Side-chain edits in a minibinder against an excisionase-family domain

The target was an excisionase-family DNA binding domain from Micrococcaceae.

Target sequence: MRWDGLSVDPKYLEALFAKYPERLTPQDLEEIFGLSRNTVYRWLQTGVIPAYQVEKTWLIARDQVKDWVWENRNTLRKGQTPEVNDEDQP

Starting binder sequence: SLRGVIASVEELKRQLAALRRMITNDPRVRRSPRVQRRLYRTNDKILRQVQALEATVDREGRATPEIEEEVLILFGKVKVLDVMIRSA

The predicted pose of the binder on its target:
């Protein structure tokens, strides 16, 4: 059977994210995504990854991050859709 | 099954090699040597984990539930890396 790069069985992401506690740290995001610390904080600050900031602390829900990866599994280069998931924010 | 796990290890290696070529060739990734270096590092880390799994399979000679779960996790890591490369 040929590998289908556009379609991913959700069990793989479920298995990966089940290794992490329900609340992620920014360091967990560095590991999961292979990103630098600076890029992780930029993504958190600009809202690329779903998270909440309370003072200097980031509250990052594991399952929301997993869902974000799932939604971006078929990334559109032109006019990327993360903002489309939150249609016309005020 | 043991045969299924062995096939999965080979597929993981094939996918990681393909992703490594994408990291090398993608114009957006190439614009940032810092990003490219980190993506290579992630690819190599996952490959080392696949190789460690392969060694465990060779040593145990059977597909334990822990081994089968690790196969799923590694495919998950490969898919996340794919998303990251395409999102750079």
């Amino acid at each position: 059977m040929r590998w289908d790069g556009l379609s991913v069985d959700p069990k793989y992401l479920e298995a990966l994210f089940a290794k992490y506690p329900e609340r992620l740290t920014p360091q967990d995001l560095e590991e999961i995504f292979g990103l630098s610390r600076n890029t992780v904080y930029r993504w958190l600050q600009t809202g690329v990854i779903p998270a909440y900031q309370v003072e200097k602390t980031w509250l990052i829900a594991r399952d929301q991050v997993k869902d974000w990866v799932w939604e971006n599994r078929n990334t559109l280069r032109k006019g990327q859709t993360p903002e489309v998931n939150d249609e016309d924010q005020p | 099954s043991l045969r299924g796990v062995i096939a999965s290890v080979e597929e993981l290696k094939r996918q990681l090699a393909a992703l490594r070529r994408m990291i090398t060739n993608d114009p957006r990734v190439r614009r940032s040597p810092r990003v490219q270096r980190r993506l290579y590092r992630t690819n190599d880390k996952i490959l080392r984990q696949v190789q460690a799994l392969e060694a465990t399979v060779d040593r145990e000679g059977r597909a334990t539930p822990e081994i089968e779960e690790e196969v799923l996790i590694l495919f998950g890591k490969v898919k996340v890396l794919d998303v990251m490369i395409r999102s750079a």

All structures and binding effects described here were computed predictions, not measurements.

The first candidate combined three edits in the binder's helix 4: L to R at position 72, I to Q at position 73 and V to F at position 80. It came out far behind the starting design, which served as the reference, in the prediction. Binder L72 had rested on target K11, Y12 and A15, binder I73 on target A15, L16 and K19, and binder V80 on target I32 and F33. The candidate could not be placed reliably on the target. Polar groups on a largely nonpolar surface, or a ring in place of a small valine, could have been responsible, but the effects could not be separated.

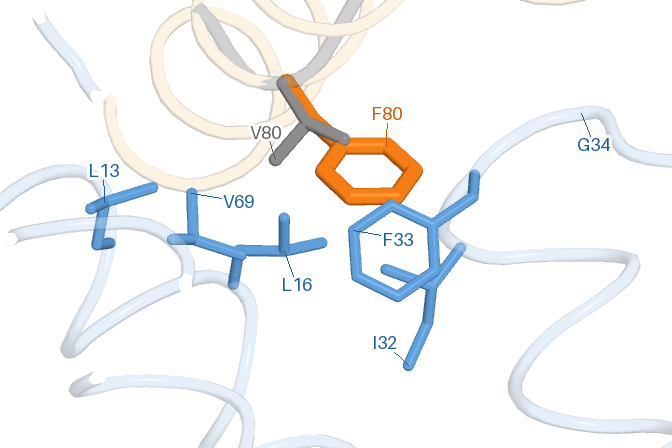
V to F at position 80, overlaid on the reference pose, with the old side chain in gray, the new one in orange and target residues, including I32 and F33, in blue. These views use one predicted model apiece and draw its polar contacts as dashes; the discussion ignores those that don't recur across predictions.

An edit of S to D at position 87, near the end of helix 4, was predicted to be strongly deleterious. The serine had only grazed target Q80, and the aspartate left no dependable model of the complex. With so little contact to lose, the likelier problem was the added charge, since a carboxylate is costly to remove from water unless it finds a partner.

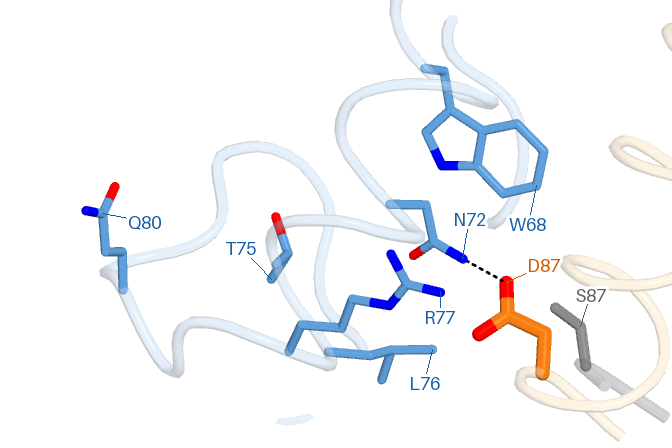
S to D at position 87, with target W68, T75, R77 and Q80.

The next candidate carried G to L at position 76, K to A at position 79 and R to V at position 86, all in helix 4. The predicted effect was large and negative. Binder G76 had lightly touched target Y12, L13 and L16, binder K79 had lacked a steady partner, and binder R86 had lain against the similarly charged target R77. Removing that repulsion might have helped, while a leucine at the glycine site might have caused crowding. No reliable pose emerged to test either idea.

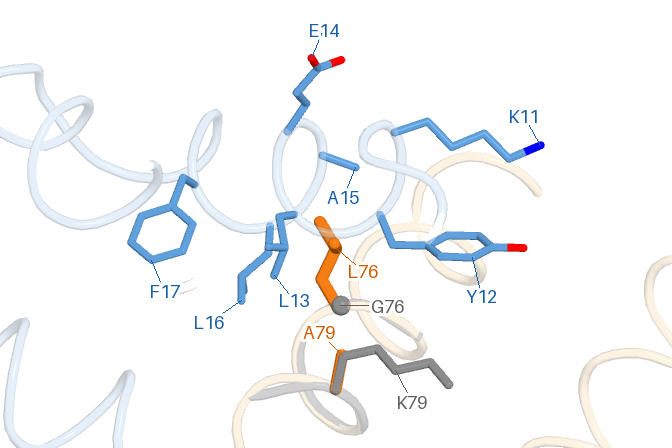
G to L at position 76 and K to A at position 79, overlaid on the reference pose, with target Y12, L13 and L16.

With G to K at position 76 as the only edit, predicted affinity was much lower. The light contacts with target Y12, L13 and L16 gave way to an uncertain binding arrangement. Glycine has only a hydrogen for a side chain and lets helices approach closely, so its sparse contacts may have reflected a tight fit with no room for lysine.

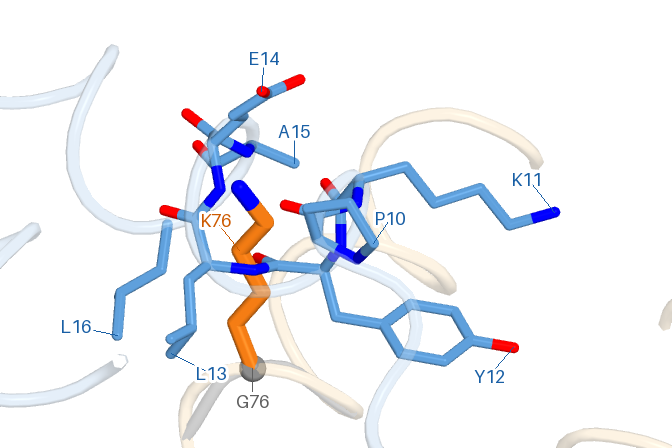
G to K at position 76, overlaid on the reference pose, with target Y12, L13 and L16.

The modelled interaction got weaker with V to I at position 80. Valine had sat against target I32 and F33. Isoleucine kept target F33, lost I32 and reached L16, F17 and V69, while binder Q15 picked up target L6. Touching more residues did not mean fitting better: the extra carbon may have been slightly too much for this site, although the contacts alone did not explain the result.

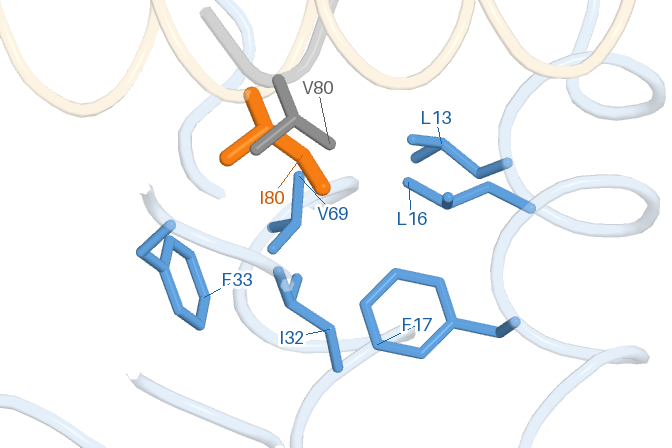
V to I at position 80, with target L16, F17, I32, F33 and V69.

A candidate with S to M at position 87 came out far ahead in the prediction. Where serine had merely brushed target Q80, methionine lay against target W43 and W68, and the binder shifted its pose. A flexible, sulfur-containing side chain suits the broad faces of tryptophan rings, so covering this aromatic patch probably explained the gain. Such a patch would also have been a poor home for the earlier aspartate. This candidate became the reference, and M87 was carried forward.

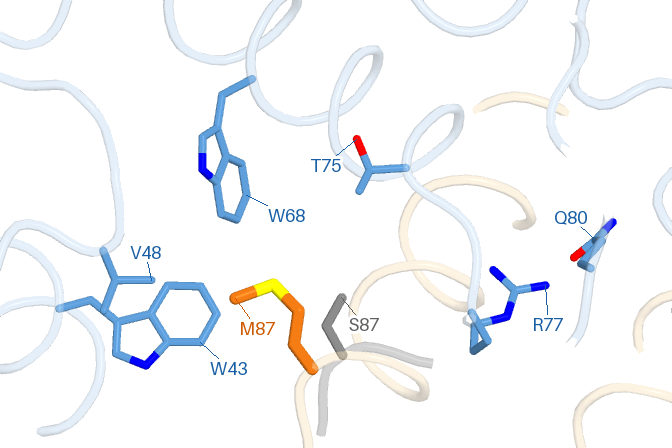
S to M at position 87, with target W43, V48, W68 and Q80.

In helix 1, R to A at position 14 was predicted to be about neutral. The arginine had made only glancing contact with target W3, and alanine had no consistent partner. Elsewhere, binder D82 met target W3 and binder R86 met target L76, without a clear net benefit. The arginine apparently contributed little, and the edit was not kept.

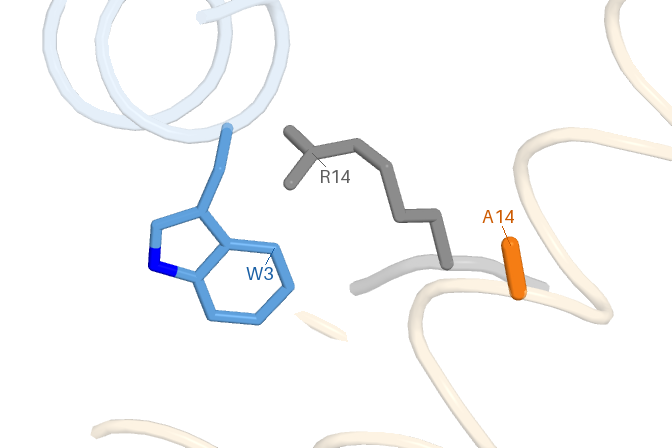
R to A at position 14, with target W3.

Another candidate joined R to K at position 14 and L to F at position 19, both in helix 1, with R to Y at position 38 in helix 3. Its predicted affinity was far lower. Binder R14 had skimmed target W3, binder R38 had skimmed target G34, L35 and S36, and binder L19 had made no regular contact. The new complex could not be modelled with confidence. Since position 14 had tolerated alanine, the two aromatic edits were the likelier causes, perhaps by disturbing the binder's own packing or its approach to the target.

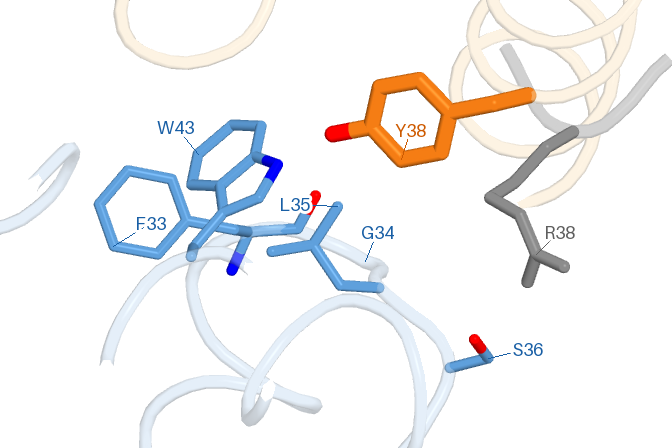
R to Y at position 38, with target G34, L35 and S36.

Back in helix 4, V to L at position 83 had a positive predicted effect. Valine had contacted target N72 and R73, whereas leucine contacted target V69 and N72. The pose adjusted, bringing binder A18 onto target M1 and binder K79 onto target L6. Leucine's longer reach plausibly let it exchange a charged neighbour for a better-matched nonpolar one. The design with L83 and M87 became the reference.

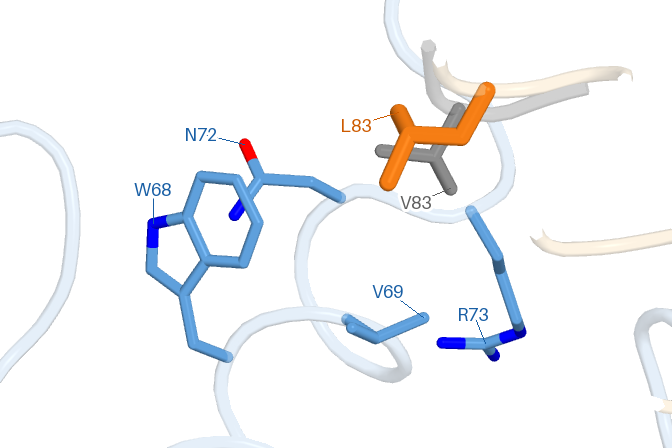
V to L at position 83, with target W68, V69, N72 and R73.

At the same site, L to W at position 83 made the modelled interaction much weaker. Tryptophan retained target V69 and N72, added target L6, F33, W68 and R73, and formed a hydrogen bond to the backbone of target N72. However, binder M87 lost both target W43 and W68, and binder A18 lost target M1. The large ring seemed to gain its contacts at the expense of the methionine one helical turn away, which showed why an edit has to be judged across the whole interface.

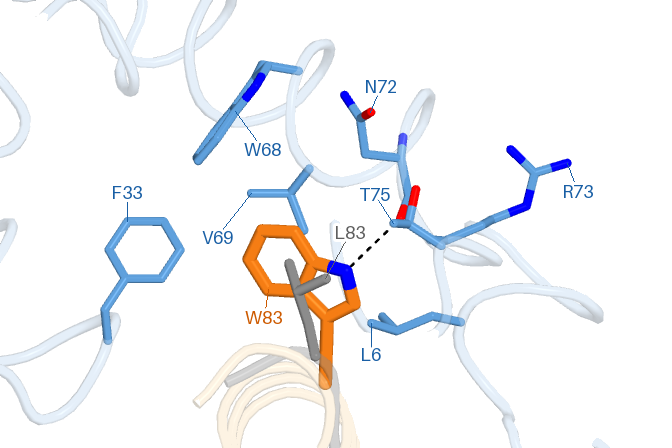
L to W at position 83, with target L6, F33, W68, V69, N72 and R73.

Tried alone, G to L at position 76 was predicted to be highly deleterious. The glycine's faint contacts with target Y12, L13 and L16 were again replaced by no trustworthy pose. Both a charged and a nonpolar side chain had now fared badly here as single edits, which suggested that size was the obstacle.

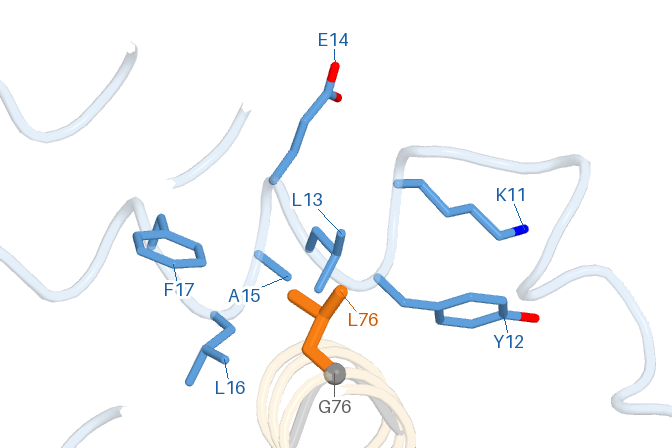
G to L at position 76, overlaid on the reference pose, with target Y12, L13, A15 and L16.

Predicted affinity was essentially unchanged by L to D at position 72. Aspartate stayed against target K11 and Y12 but gave up target A15, and binder K79 gained target L13. A negative charge near the target's lysine may have offset the lost nonpolar contact, although no salt bridge was seen. The reference kept its leucine.

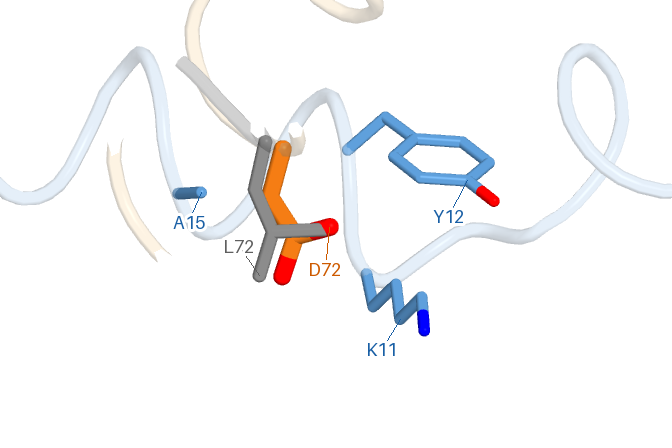
L to D at position 72, with target K11, Y12 and A15.

The next candidate combined R to Q at position 38, V to I at position 80 and L to V at position 83. It fell far behind in the prediction. Binder R38 had by then been resting on target L35 and S36, and glutamine instead formed a hydrogen bond to target T39. Binder I80 added target L13, L16 and F17 to the valine's contacts, while binder V83 went back from target V69 to R73. In the altered pose, binder T42 made a hydrogen bond to the backbone of target G34, and binder K79 lost target L6. Earlier single edits had favored valine at 80 and leucine at 83, so giving up both probably outweighed any value in the new hydrogen bonds.

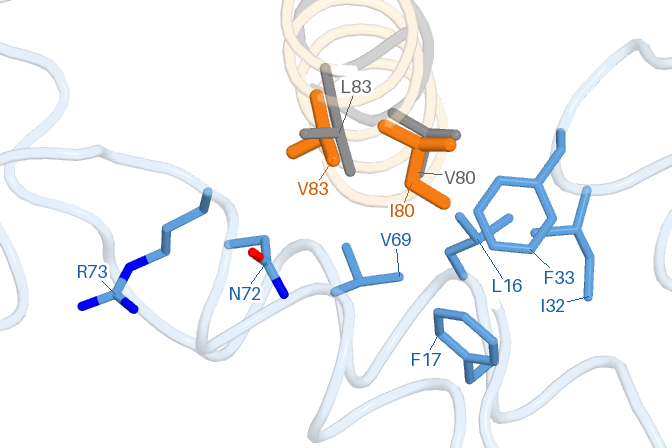
V to I at position 80 and L to V at position 83, with target I32, F33, V69, N72 and R73.

For I to W at position 73, the predicted effect was strongly negative. Isoleucine had covered target A15, L16 and K19, and tryptophan held only the latter two. Binder L72 also lost target A15, binder A18 lost target M1 and binder K79 lost target L6. A new salt bridge between binder R38 and target D86 did not compensate. The bulky ring may have kept helix 4 from seating closely.

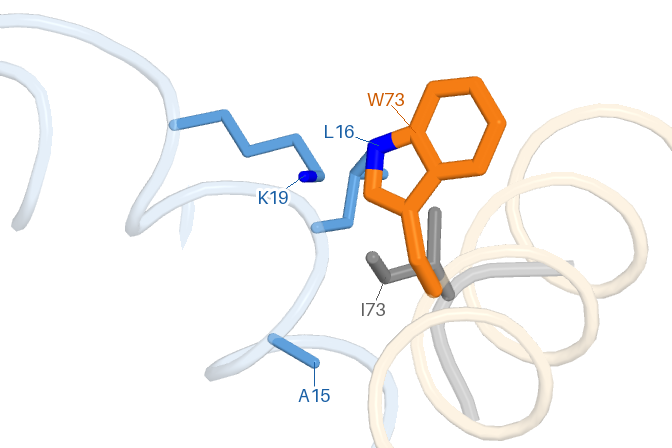
I to W at position 73, with target A15, L16 and K19.

Three edits in helix 4 came together next: V to I at position 71, I to V at position 73 and K to M at position 79. The modelled interaction got stronger. Position 71 had no steady target contact before or after, and binder V73 preserved the contacts with target A15, L16 and K19. Binder K79 had touched only target L6, but methionine nestled among target L6, V8, Y12, L13 and W70. As the pose moved, binder Q15 gained contact with target L6 and S7, including a hydrogen bond to S7, while binder A18 lost target M1. Replacing a charge in that nonpolar cluster was a plausible source of the gain, but no candidate isolated it. All three edits entered the reference.

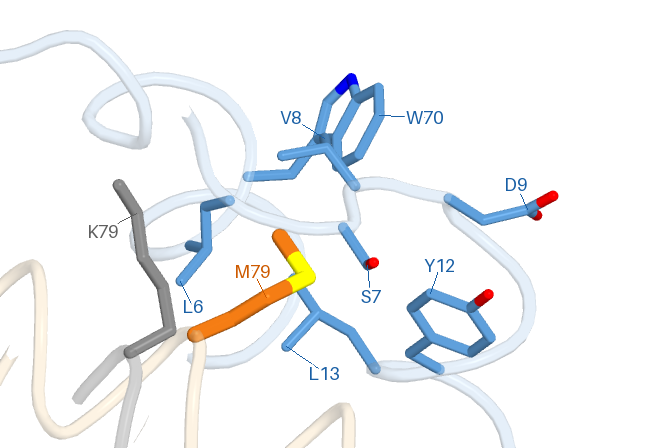
K to M at position 79, with target L6, V8, Y12, L13 and W70.

A candidate with R to H at position 38, V to W at position 78 and M to F at position 79 had much lower predicted affinity. Binder R38 had leaned on target S36, whereas histidine only grazed target G34. Binder V78 had scarcely reached target L6, and tryptophan lay on target L6 and V8. Binder F79 kept most of methionine's partners, losing target L6 and adding V69 and R73. The pose changed, and binder Q15 and F75 both lost target S7, along with the glutamine's hydrogen bond. Two adjacent rings may have crowded this target loop, though no single edit could be blamed.

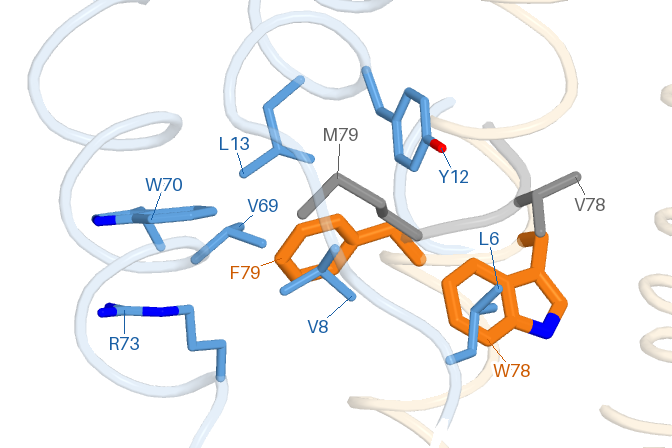
M to F at position 79 and V to W at position 78, with target L6, V8, Y12, L13 and W70.

The best design overall carried V to I at position 71, I to V at position 73, K to M at position 79, V to L at position 83 and S to M at position 87. It came out far ahead of the start in the prediction, and its interface was modelled with confidence.

Best binder sequence: SLRGVIASVEELKRQLAALRRMITNDPRVRRSPRVQRRLYRTNDKILRQVQALEATVDREGRATPEIEEEILVLFGKVMVLDLMIRMA

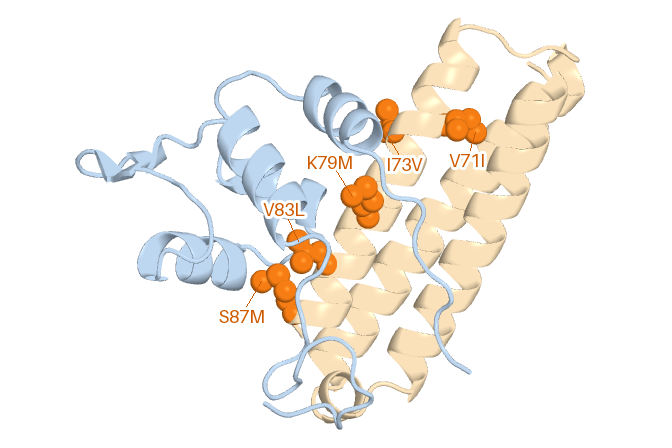
The whole complex, with the target in pale blue, the binder in pale orange and the side chains that differ from the start as orange spheres.

Against this target, the predictions favored an interface carried by nonpolar side chains of moderate size along the binder's helix 4. The clearest preferences were methionine at 87, against target W43 and W68, and leucine at 83, against target W68, V69 and N72. Methionine at 79, in the cluster around target Y12 and W70, and valine at 73 were supported only as part of a combined edit. Binder F75 and M84 added packing, and binder Q15, D26 and R86 supplied polar links to target S7, R77 and the T75 backbone, respectively, though none of these was tested alone.

The predictions also favored keeping glycine at 76 and valine at 80, and they tolerated alanine at 14 and aspartate at 72. They argued against aspartate at 87, tryptophan at 73 or 83, and extra bulk that added contacts locally while displacing those of its neighbours.